The surface covered by this nanobody was a set of helices, where aliphatic and aromatic side chains lay among polar and charged ones. It belonged to a bacterial target, the restriction system protein Mrr-like N-terminal domain-containing protein. All structures and binding outcomes described here were computed, not measured.

Target sequence: MTRYDLPDILYKAIKDMGGQTNIIDVCKYVWEKYKTDLQHSGDLFYSWQYDIRWAATELRKSGRMKAAEISPRGIWEIV

Starting nanobody (VHH) sequence: QVQLQESGGGLVQPGGSLRLSCAASGTIFSIDLLGWYRQAPGKERELVASIFGGELKVYAESVEGRFTISRDNVKNTLYLQMNSLKPEDTAMYYCRDNFDDSWGQGTQVTVSS

Structure prediction before any mutation:
């Protein structure tokens, strides 16, 4: 698994959680579901909790996630 | 700048326990993402455990079930409880506030059979 897998993983995680979630809860979901993959992904194991924020930016650029100024503070929402 | 002081290391037999402490001094000890790292001789530093938002605890596979990360916001202190220690856990252990670019001297943990 690499950082470039995270945008699709994040999108699916938010969708599975009803289309909106907070940052801590989505990290819990991703950890529970992808724990073994993350543990064996080298540098991504160190950085994935930061790289998932980059993944949110990528989803916003592609129109799959609402802009930060539209969503409540600390809430990530898919379109 | 945050200054970090690790303590609690030592020499222990396999199967033993140690509790590491990391006291922060200075203006910022971030509560967002905190971690314990270790470095064995001739190896790169590796993440052992992290705590995000005081809630999400993440462990390297090699220590899961044996180590527990925790923090005390009143004392501004990060802990690592290490149980069932193995010779492979021998390393210098470092704590890190995620926003700190520097590493302290660390605390040595030696597990010898």
């Amino acid at each position: 698994m690499t950082r470039y897998d995270l945008p699709d993983i994040l999108y699916k995680a938010i969708k599975d959680m009803g289309g909106q979630t907070n940052i801590i809860d989505v990290c819990k979901y991703v950890w529970e579901k992808y724990k073994t993959d993350l543990q064996h992904s080298g540098d991504l194991f160190y950085s994935w909790q930061y790289d998932i924020r980059w993944a949110a930016t990528e989803l916003r650029k592609s129109g799959r996630m609402k802009a930060a100024e539209i969503s409540p503070r600390g809430i990530w929402e898919i379109v | 700048q945050v200054q970090l002081q690790e303590s609690g290391g030592g020499l222990v037999q396999p199967g033993g326990s140690l509790r590491l402490s990391c006291a922060a001094s200075g203006t910022i000890f971030s509560i967002d993402l905190l971690g314990w790292y270790r470095q064995a001789p001739g190896k790169e530093r590796e993440l052992v455990a992290s705590i995000f938002g005081g809630e999400l605890k993440v462990y390297a596979e090699s220590v899961e079930g044996r180590f527990t990360i925790s923090r005390d916001n009143v004392k501004n202190t990060l802990y690592l409880q290490m149980n069932s220690l193995k010779p492979e856990d021998t390393a210098m252990y470092y704590c890190r506030d995620n926003f700190d670019d520097s590493w302290g001297q660390g605390t040595q943990v030696t597990v010898s059979s």

Residues were numbered sequentially along each chain, not by an antibody scheme. Every edit was in the binder, and each mutant was compared with the parent, meaning the best design up to that point.

The first mutant changed Glu55 to Asp and Val58 to Thr, both in CDR2. Neither old residue had assignable contacts, because the starting design could not be placed reliably on the target. The pair was disfavored by the calculation and dropped. The mutant had no dependable pose either, so no structural reason could be given.

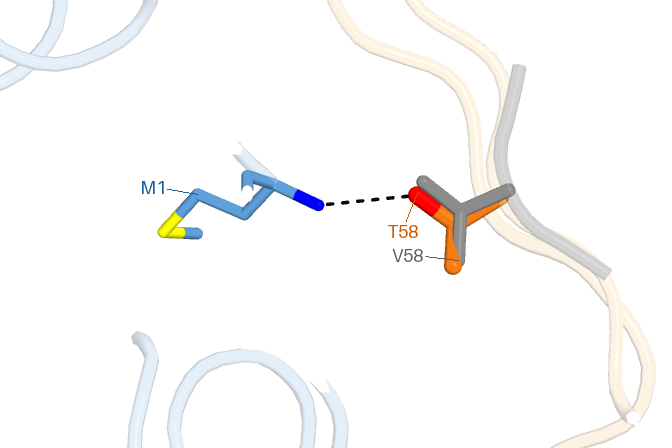
Val58 to Thr near target Met1, with the old binder laid onto the new pose, the old side chain in gray, the new one in orange and the target in blue. The close-ups each come from a single predicted structure, whose polar contacts are dashed; the text counts only contacts that most of the models share.

The second mutant combined Leu56 to Phe in CDR2 with Asn98 to Ile and Phe99 to Leu in CDR3, again with no known contacts to start from. Computed binding went down, and the parent stayed. The binder's placement remained uncertain, and no single edit could be blamed.

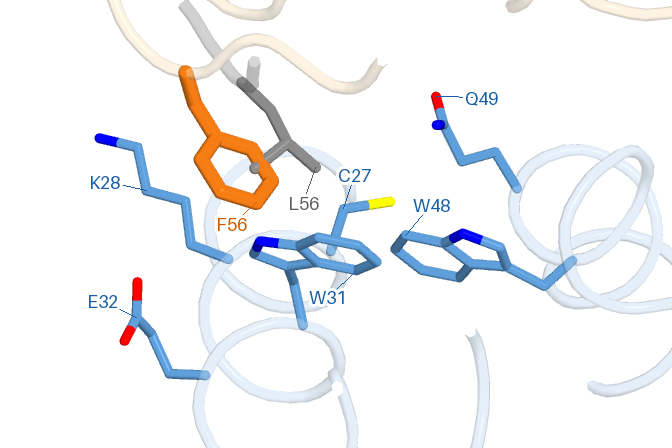
Leu56 to Phe, with target Cys27, Lys28, Trp31 and Glu32.

Phe52 to Ile replaced a CDR2 ring, whose partners were unknown, with a smaller branched side chain. Predicted binding was about the same, and the edit was not kept. There was still no settled pose to interpret.

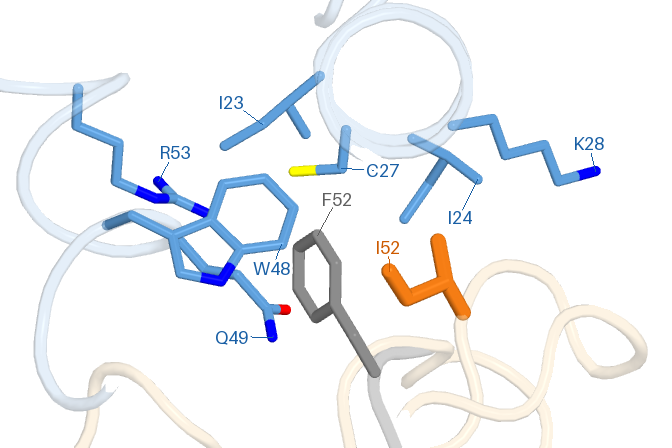
Phe52 to Ile, with target Ile24, Cys27, Lys28 and Gln49.

Phe52 to Ile, Leu56 to Phe and Asn98 to Ile were then made together in the same unplaced parent. This mutant was predicted to bind better and became the parent. It also had a defined pose: Ile52 lay against target Ile24 and Cys27, Phe56 against target Lys28 and Trp31, and Ile98 against target Gln49. Nonpolar side chains probably suited this patch, where even lysine and glutamine offered methylene groups for packing. Each edit had appeared before without a gain, so the credit went to the combination.

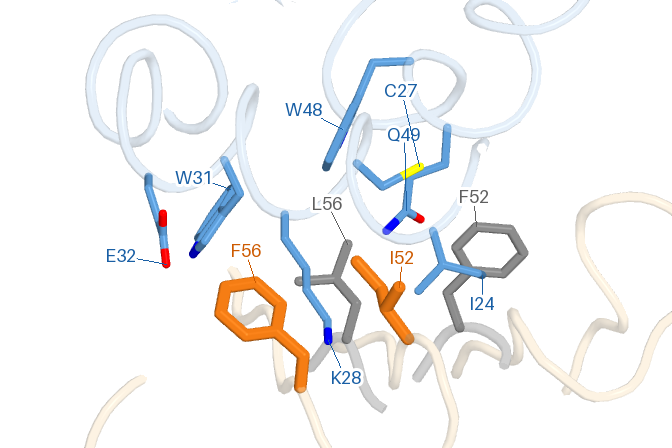
Leu56 to Phe and Phe52 to Ile, with target Ile24, Cys27, Lys28 and Trp31.

In CDR2, Ser50 to Arg was paired with Val58 to Asn. Ser50 had formed a hydrogen bond to target Gln49, and Val58 had rested on target Trp31. Computed binding fell sharply, and both edits were discarded. The binder could no longer be placed with confidence. Arginine may have been too large for the serine's space, or asparagine too polar for the face of the tryptophan.

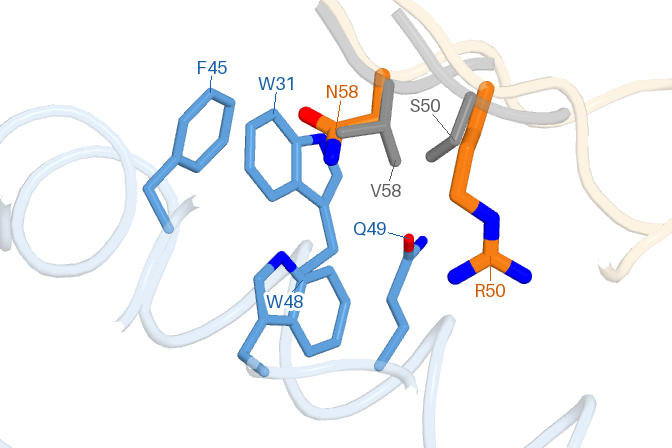
Val58 to Asn and Ser50 to Arg, laid onto the parent's pose, with target Trp31, Phe45, Trp48 and Gln49.

Phe99 to Leu was next tried alone, at a CDR3 position where the ring had touched target Ile23 and Arg53. The calculation favored it, and it was carried forward. Leu99 kept both partners and added a backbone hydrogen bond to Arg53, while binder Ile52 gained contact with target Lys28. The smaller side chain may have let the loop settle more closely. The same edit had been part of the disfavored second mutant, so its value probably depended on the rest of the binder.

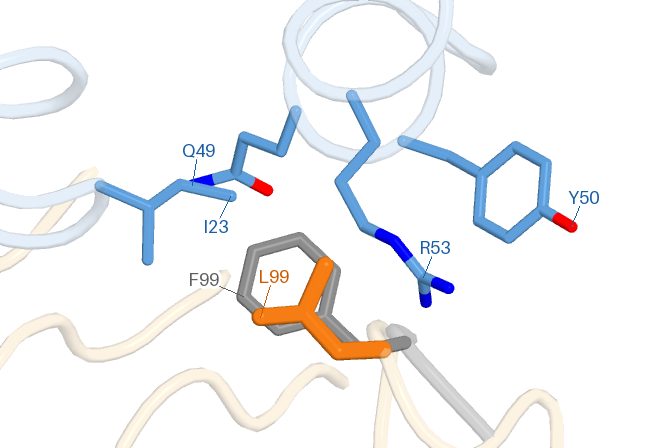
Phe99 to Leu, with target Ile23, Gln49, Tyr50 and Arg53.

Leu33 to Met in CDR1 came with Asp100 to Gly in CDR3. Leu33 had touched target Ile24, Cys27 and Gln49, whereas Asp100 had no lasting partner. The pair was predicted to strengthen binding and entered the parent. Met33 held the leucine's contacts and also reached target Ile23, while Gly100 stayed clear of the target. Binder Ile52 exchanged target Lys28 for Gln49. Methionine's longer, flexible chain was a plausible cause, although the edits were not separated.

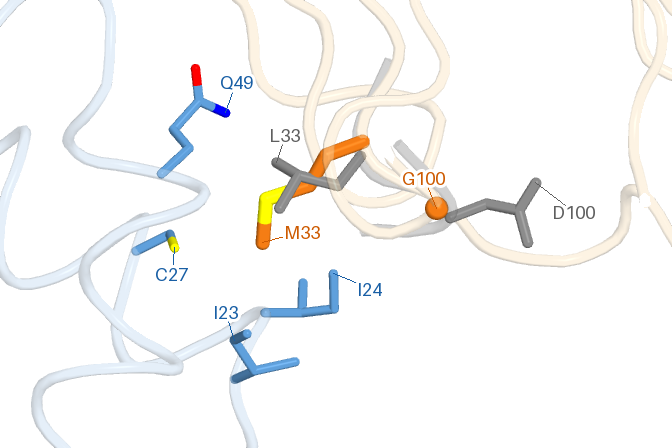
Leu33 to Met and Asp100 to Gly, with target Ile23, Ile24, Cys27 and Gln49.

Glu55 to Asp shortened an acidic CDR2 side chain that had made no consistent contact with the target. Computed binding went up, and the edit was retained. Asp55 found no regular partner either, though binder Ile52 regained target Lys28. The contacts did not clearly explain the gain.

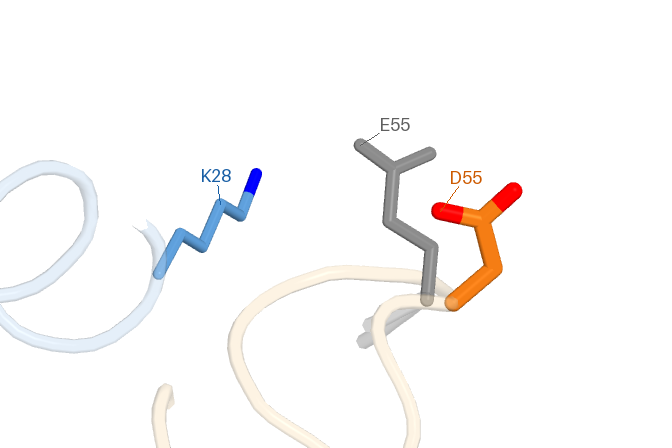
Glu55 to Asp, with target Lys28.

Another mutant carried Ile28 to Gly in CDR1, with Gly54 to Asp and Lys57 to Ala in CDR2. Of the old residues, only Lys57 had grazed the target, at Trp31. The set was predicted to be harmless but brought no gain, so the parent stood. Ala57 still brushed Trp31 and the other new residues stayed out of contact, suggesting that these positions were peripheral.

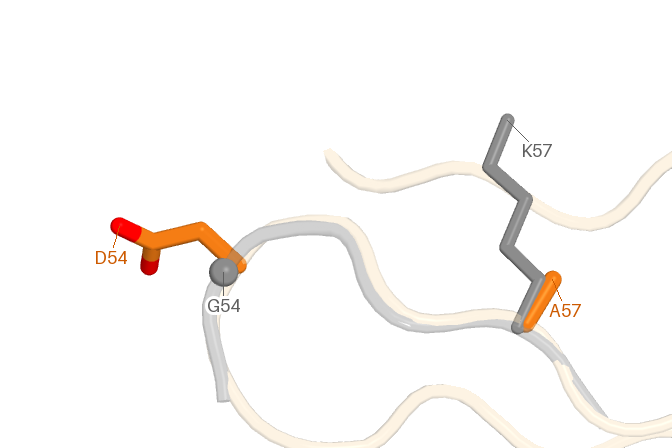
Lys57 to Ala and Gly54 to Asp, with no target residue close enough to draw.

Phe56 to Leu removed the CDR2 ring that had lain across target Lys28, Trp31 and Glu32. Computed binding hardly moved, and Phe56 stayed. Leu56 kept Lys28 and Trp31 but not Glu32. Elsewhere, binder Asp55 formed a salt bridge with target Lys28, binder Ile52 traded target Ile24 for Trp48, and binder Met33 lost target Ile23. These gains and losses may have balanced.

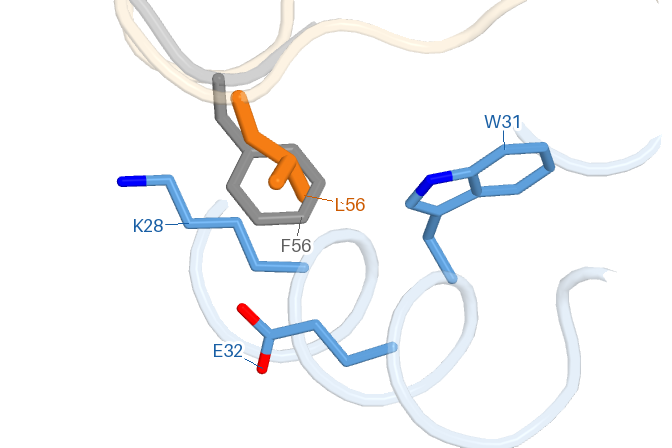
Phe56 to Leu, with target Lys28, Trp31 and Glu32.

Phe56 to Met put a flexible chain in place of the same ring on target Lys28, Trp31 and Glu32. The calculation rated it about level with the parent, and it was not adopted. Met56 kept all of the ring's partners, and its neighbors rearranged as they had with leucine. In this parent, the position apparently needed nonpolar bulk more than aromaticity.

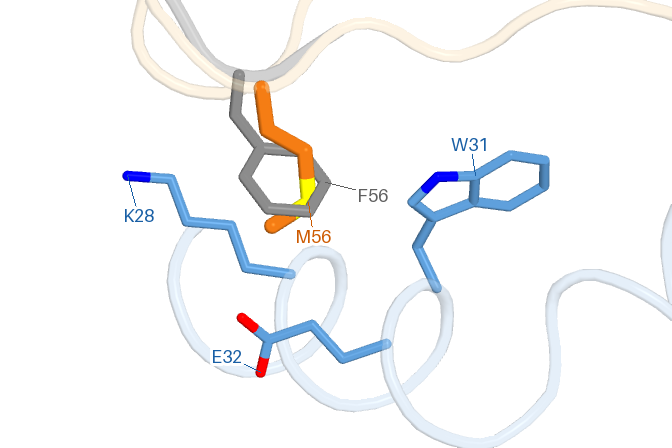
Phe56 to Met, with target Lys28, Trp31 and Glu32.

Leu99 to Glu introduced a charge in CDR3, where leucine had touched target Ile23 and Arg53 and made a backbone hydrogen bond to the latter. The mutant was predicted to bind worse and was set aside. Glu99 formed a salt bridge with Arg53 but lost the packing and the hydrogen bond. The ion pair probably could not repay those losses and the cost of drawing a carboxylate away from water.

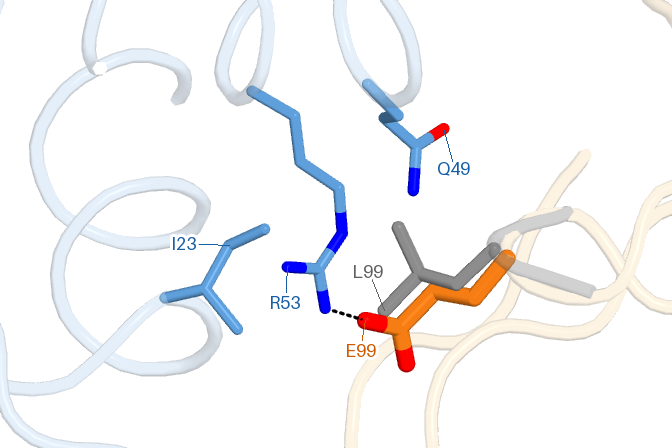
Leu99 to Glu, with target Ile23, Gln49 and Arg53.

Met33 to Thr shortened the CDR1 side chain that had spanned target Ile23, Ile24, Cys27 and Gln49. It was predicted to weaken binding, so methionine remained. Thr33 reached only Gln49. Binder Tyr37 gained a hydrogen bond to the backbone of target Tyr46, binder Arg45 lost its contact with that tyrosine, and binder Ile52 picked up target Trp48. Threonine seemed too short and polar to cover the patch that leucine and methionine had both reached.

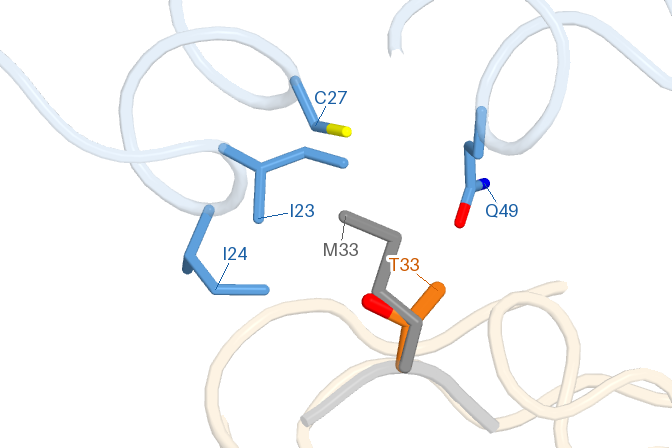
Met33 to Thr, with target Ile23, Ile24, Cys27 and Gln49.

Ile52 to Arg placed a long, charged side chain where CDR2 had nestled against target Ile24, Cys27, Lys28 and Gln49. The edit was strongly disfavored by the calculation and rejected. The binder took a different pose, in which Arg52 hydrogen-bonded to target Thr21 and the backbone of target Gln20. The original site probably could not accommodate its size and charge.

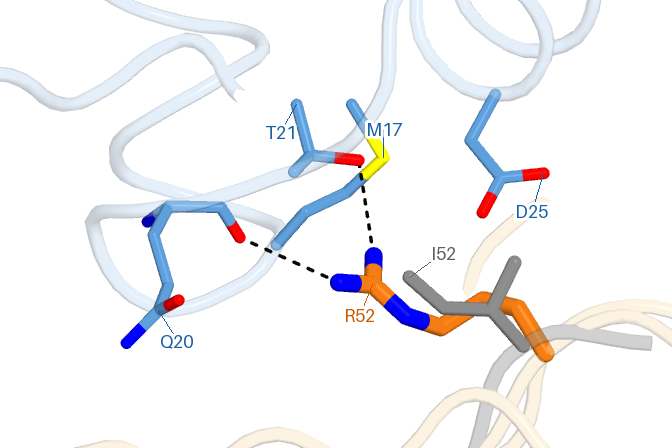
Ile52 to Arg, with the old binder laid onto the new pose, near target Met17, Gln20, Thr21 and Asp25.

Ile52 to Ser put a small polar group at the position that had met target Ile24, Cys27, Lys28 and Gln49. This mutant was predicted to bind far worse, and isoleucine stayed. No reliable pose emerged. Taken with the arginine result, this suggested that the site needed to be filled with nonpolar surface, and that avoiding a clash was not enough.

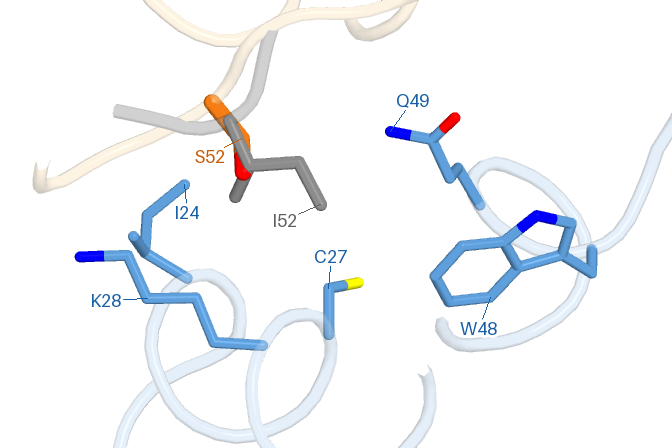
Ile52 to Ser, laid onto the parent's pose, with target Ile24, Cys27, Lys28 and Gln49.

Phe29 to Ser in CDR1 was combined with Lys57 to Ala in CDR2. Phe29 had no persistent partner, and Lys57 had only skimmed target Trp31. Predicted binding was essentially unchanged, and neither edit was kept. Ser29 stayed off the target and Ala57 remained at the edge of Trp31, while binder Ile52 swapped target Gln49 for Trp48. Neither replaced side chain appeared to contribute much to the interface.

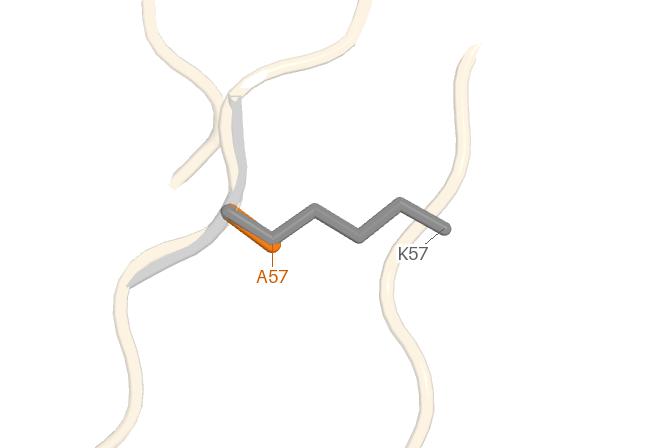
Lys57 to Ala, with no target residue near enough to show.

Val58 to Thr in CDR2 was made together with Ile98 to Arg in CDR3. Val58 had sat against target Trp31 and Phe45, and Ile98 against target Gln49. The pair was predicted to be very harmful and was dropped. The mutant lacked a trustworthy pose. Both edits brought polarity to positions that had packed through nonpolar side chains, and either or both could have been responsible.

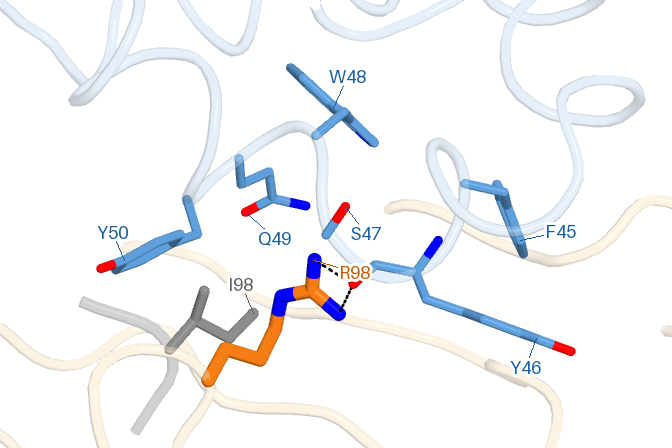
Ile98 to Arg, with target Phe45, Tyr46, Trp48, Gln49 and Tyr50.

Phe56 to Asp exchanged the ring on target Lys28, Trp31 and Glu32 for a short acid. Computed binding went down steeply, and the parent was retained. The binder had no well-defined placement. Unlike leucine and methionine, aspartate offered little surface to the tryptophan, and it may also have been repelled by target Glu32.

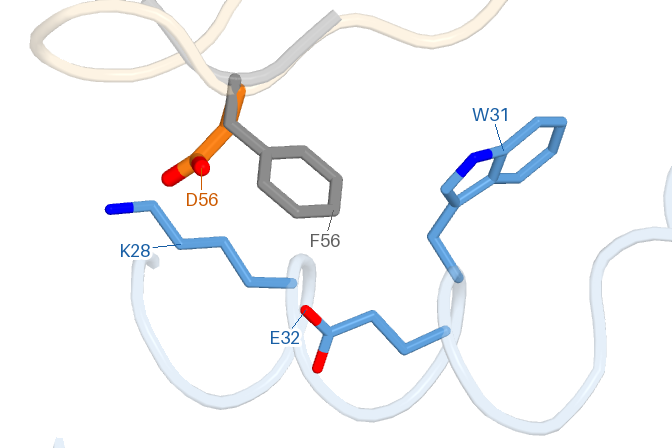
Phe56 to Asp, laid onto the parent's pose, with target Lys28, Trp31 and Glu32.

The best design overall carried Leu33 to Met, Phe52 to Ile, Glu55 to Asp, Leu56 to Phe, Asn98 to Ile, Phe99 to Leu and Asp100 to Gly. It was predicted to bind far better than the starting design, and its interface was modelled with confidence.

Final sequence: QVQLQESGGGLVQPGGSLRLSCAASGTIFSIDMLGWYRQAPGKERELVASIIGGDFKVYAESVEGRFTISRDNVKNTLYLQMNSLKPEDTAMYYCRDILGDSWGQGTQVTVSS

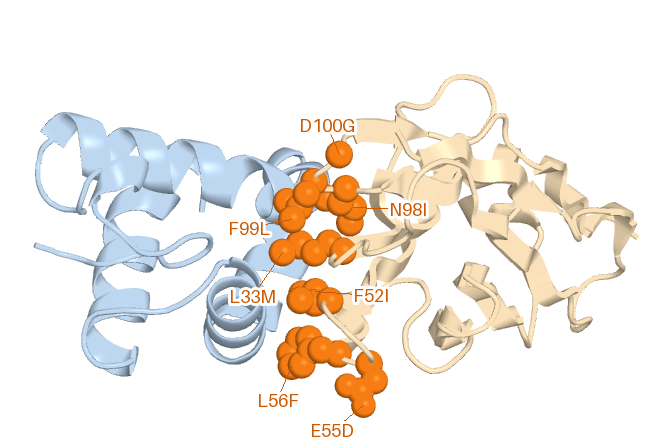
The whole final complex, with the target in pale blue, the binder in pale orange and the side chains that differ from the start as orange spheres.

The predictions favored a nonpolar core in the binder. Methionine at 33 and isoleucine at 52 covered target Ile24, Cys27 and Gln49, and leucine at 99 met target Ile23 and Arg53. Position 56 needed a sizeable nonpolar side chain against target Lys28 and Trp31, with phenylalanine, leucine and methionine about equal. Binder Ser50 and Ile98 on target Gln49, and binder Val58 on target Trp31 and Phe45, also seemed worth preserving, although they were changed only alongside other positions. Aspartate was preferred to glutamate at 55 for unclear reasons, while binder positions 28, 29, 54 and 57 tolerated the edits tried.

Residues that were never edited completed the modelled interface. Binder Tyr37 and Arg45 lay on target Tyr46, and binder Leu47 and Ala60 on target Phe45. Binder Tyr59, Glu61 and Glu64 supplied polar links to the region of target Lys35, Gln39 and His40. What the predictions disfavored most consistently was a charged or small polar side chain in the nonpolar core, even where it offered a new salt bridge or hydrogen bond.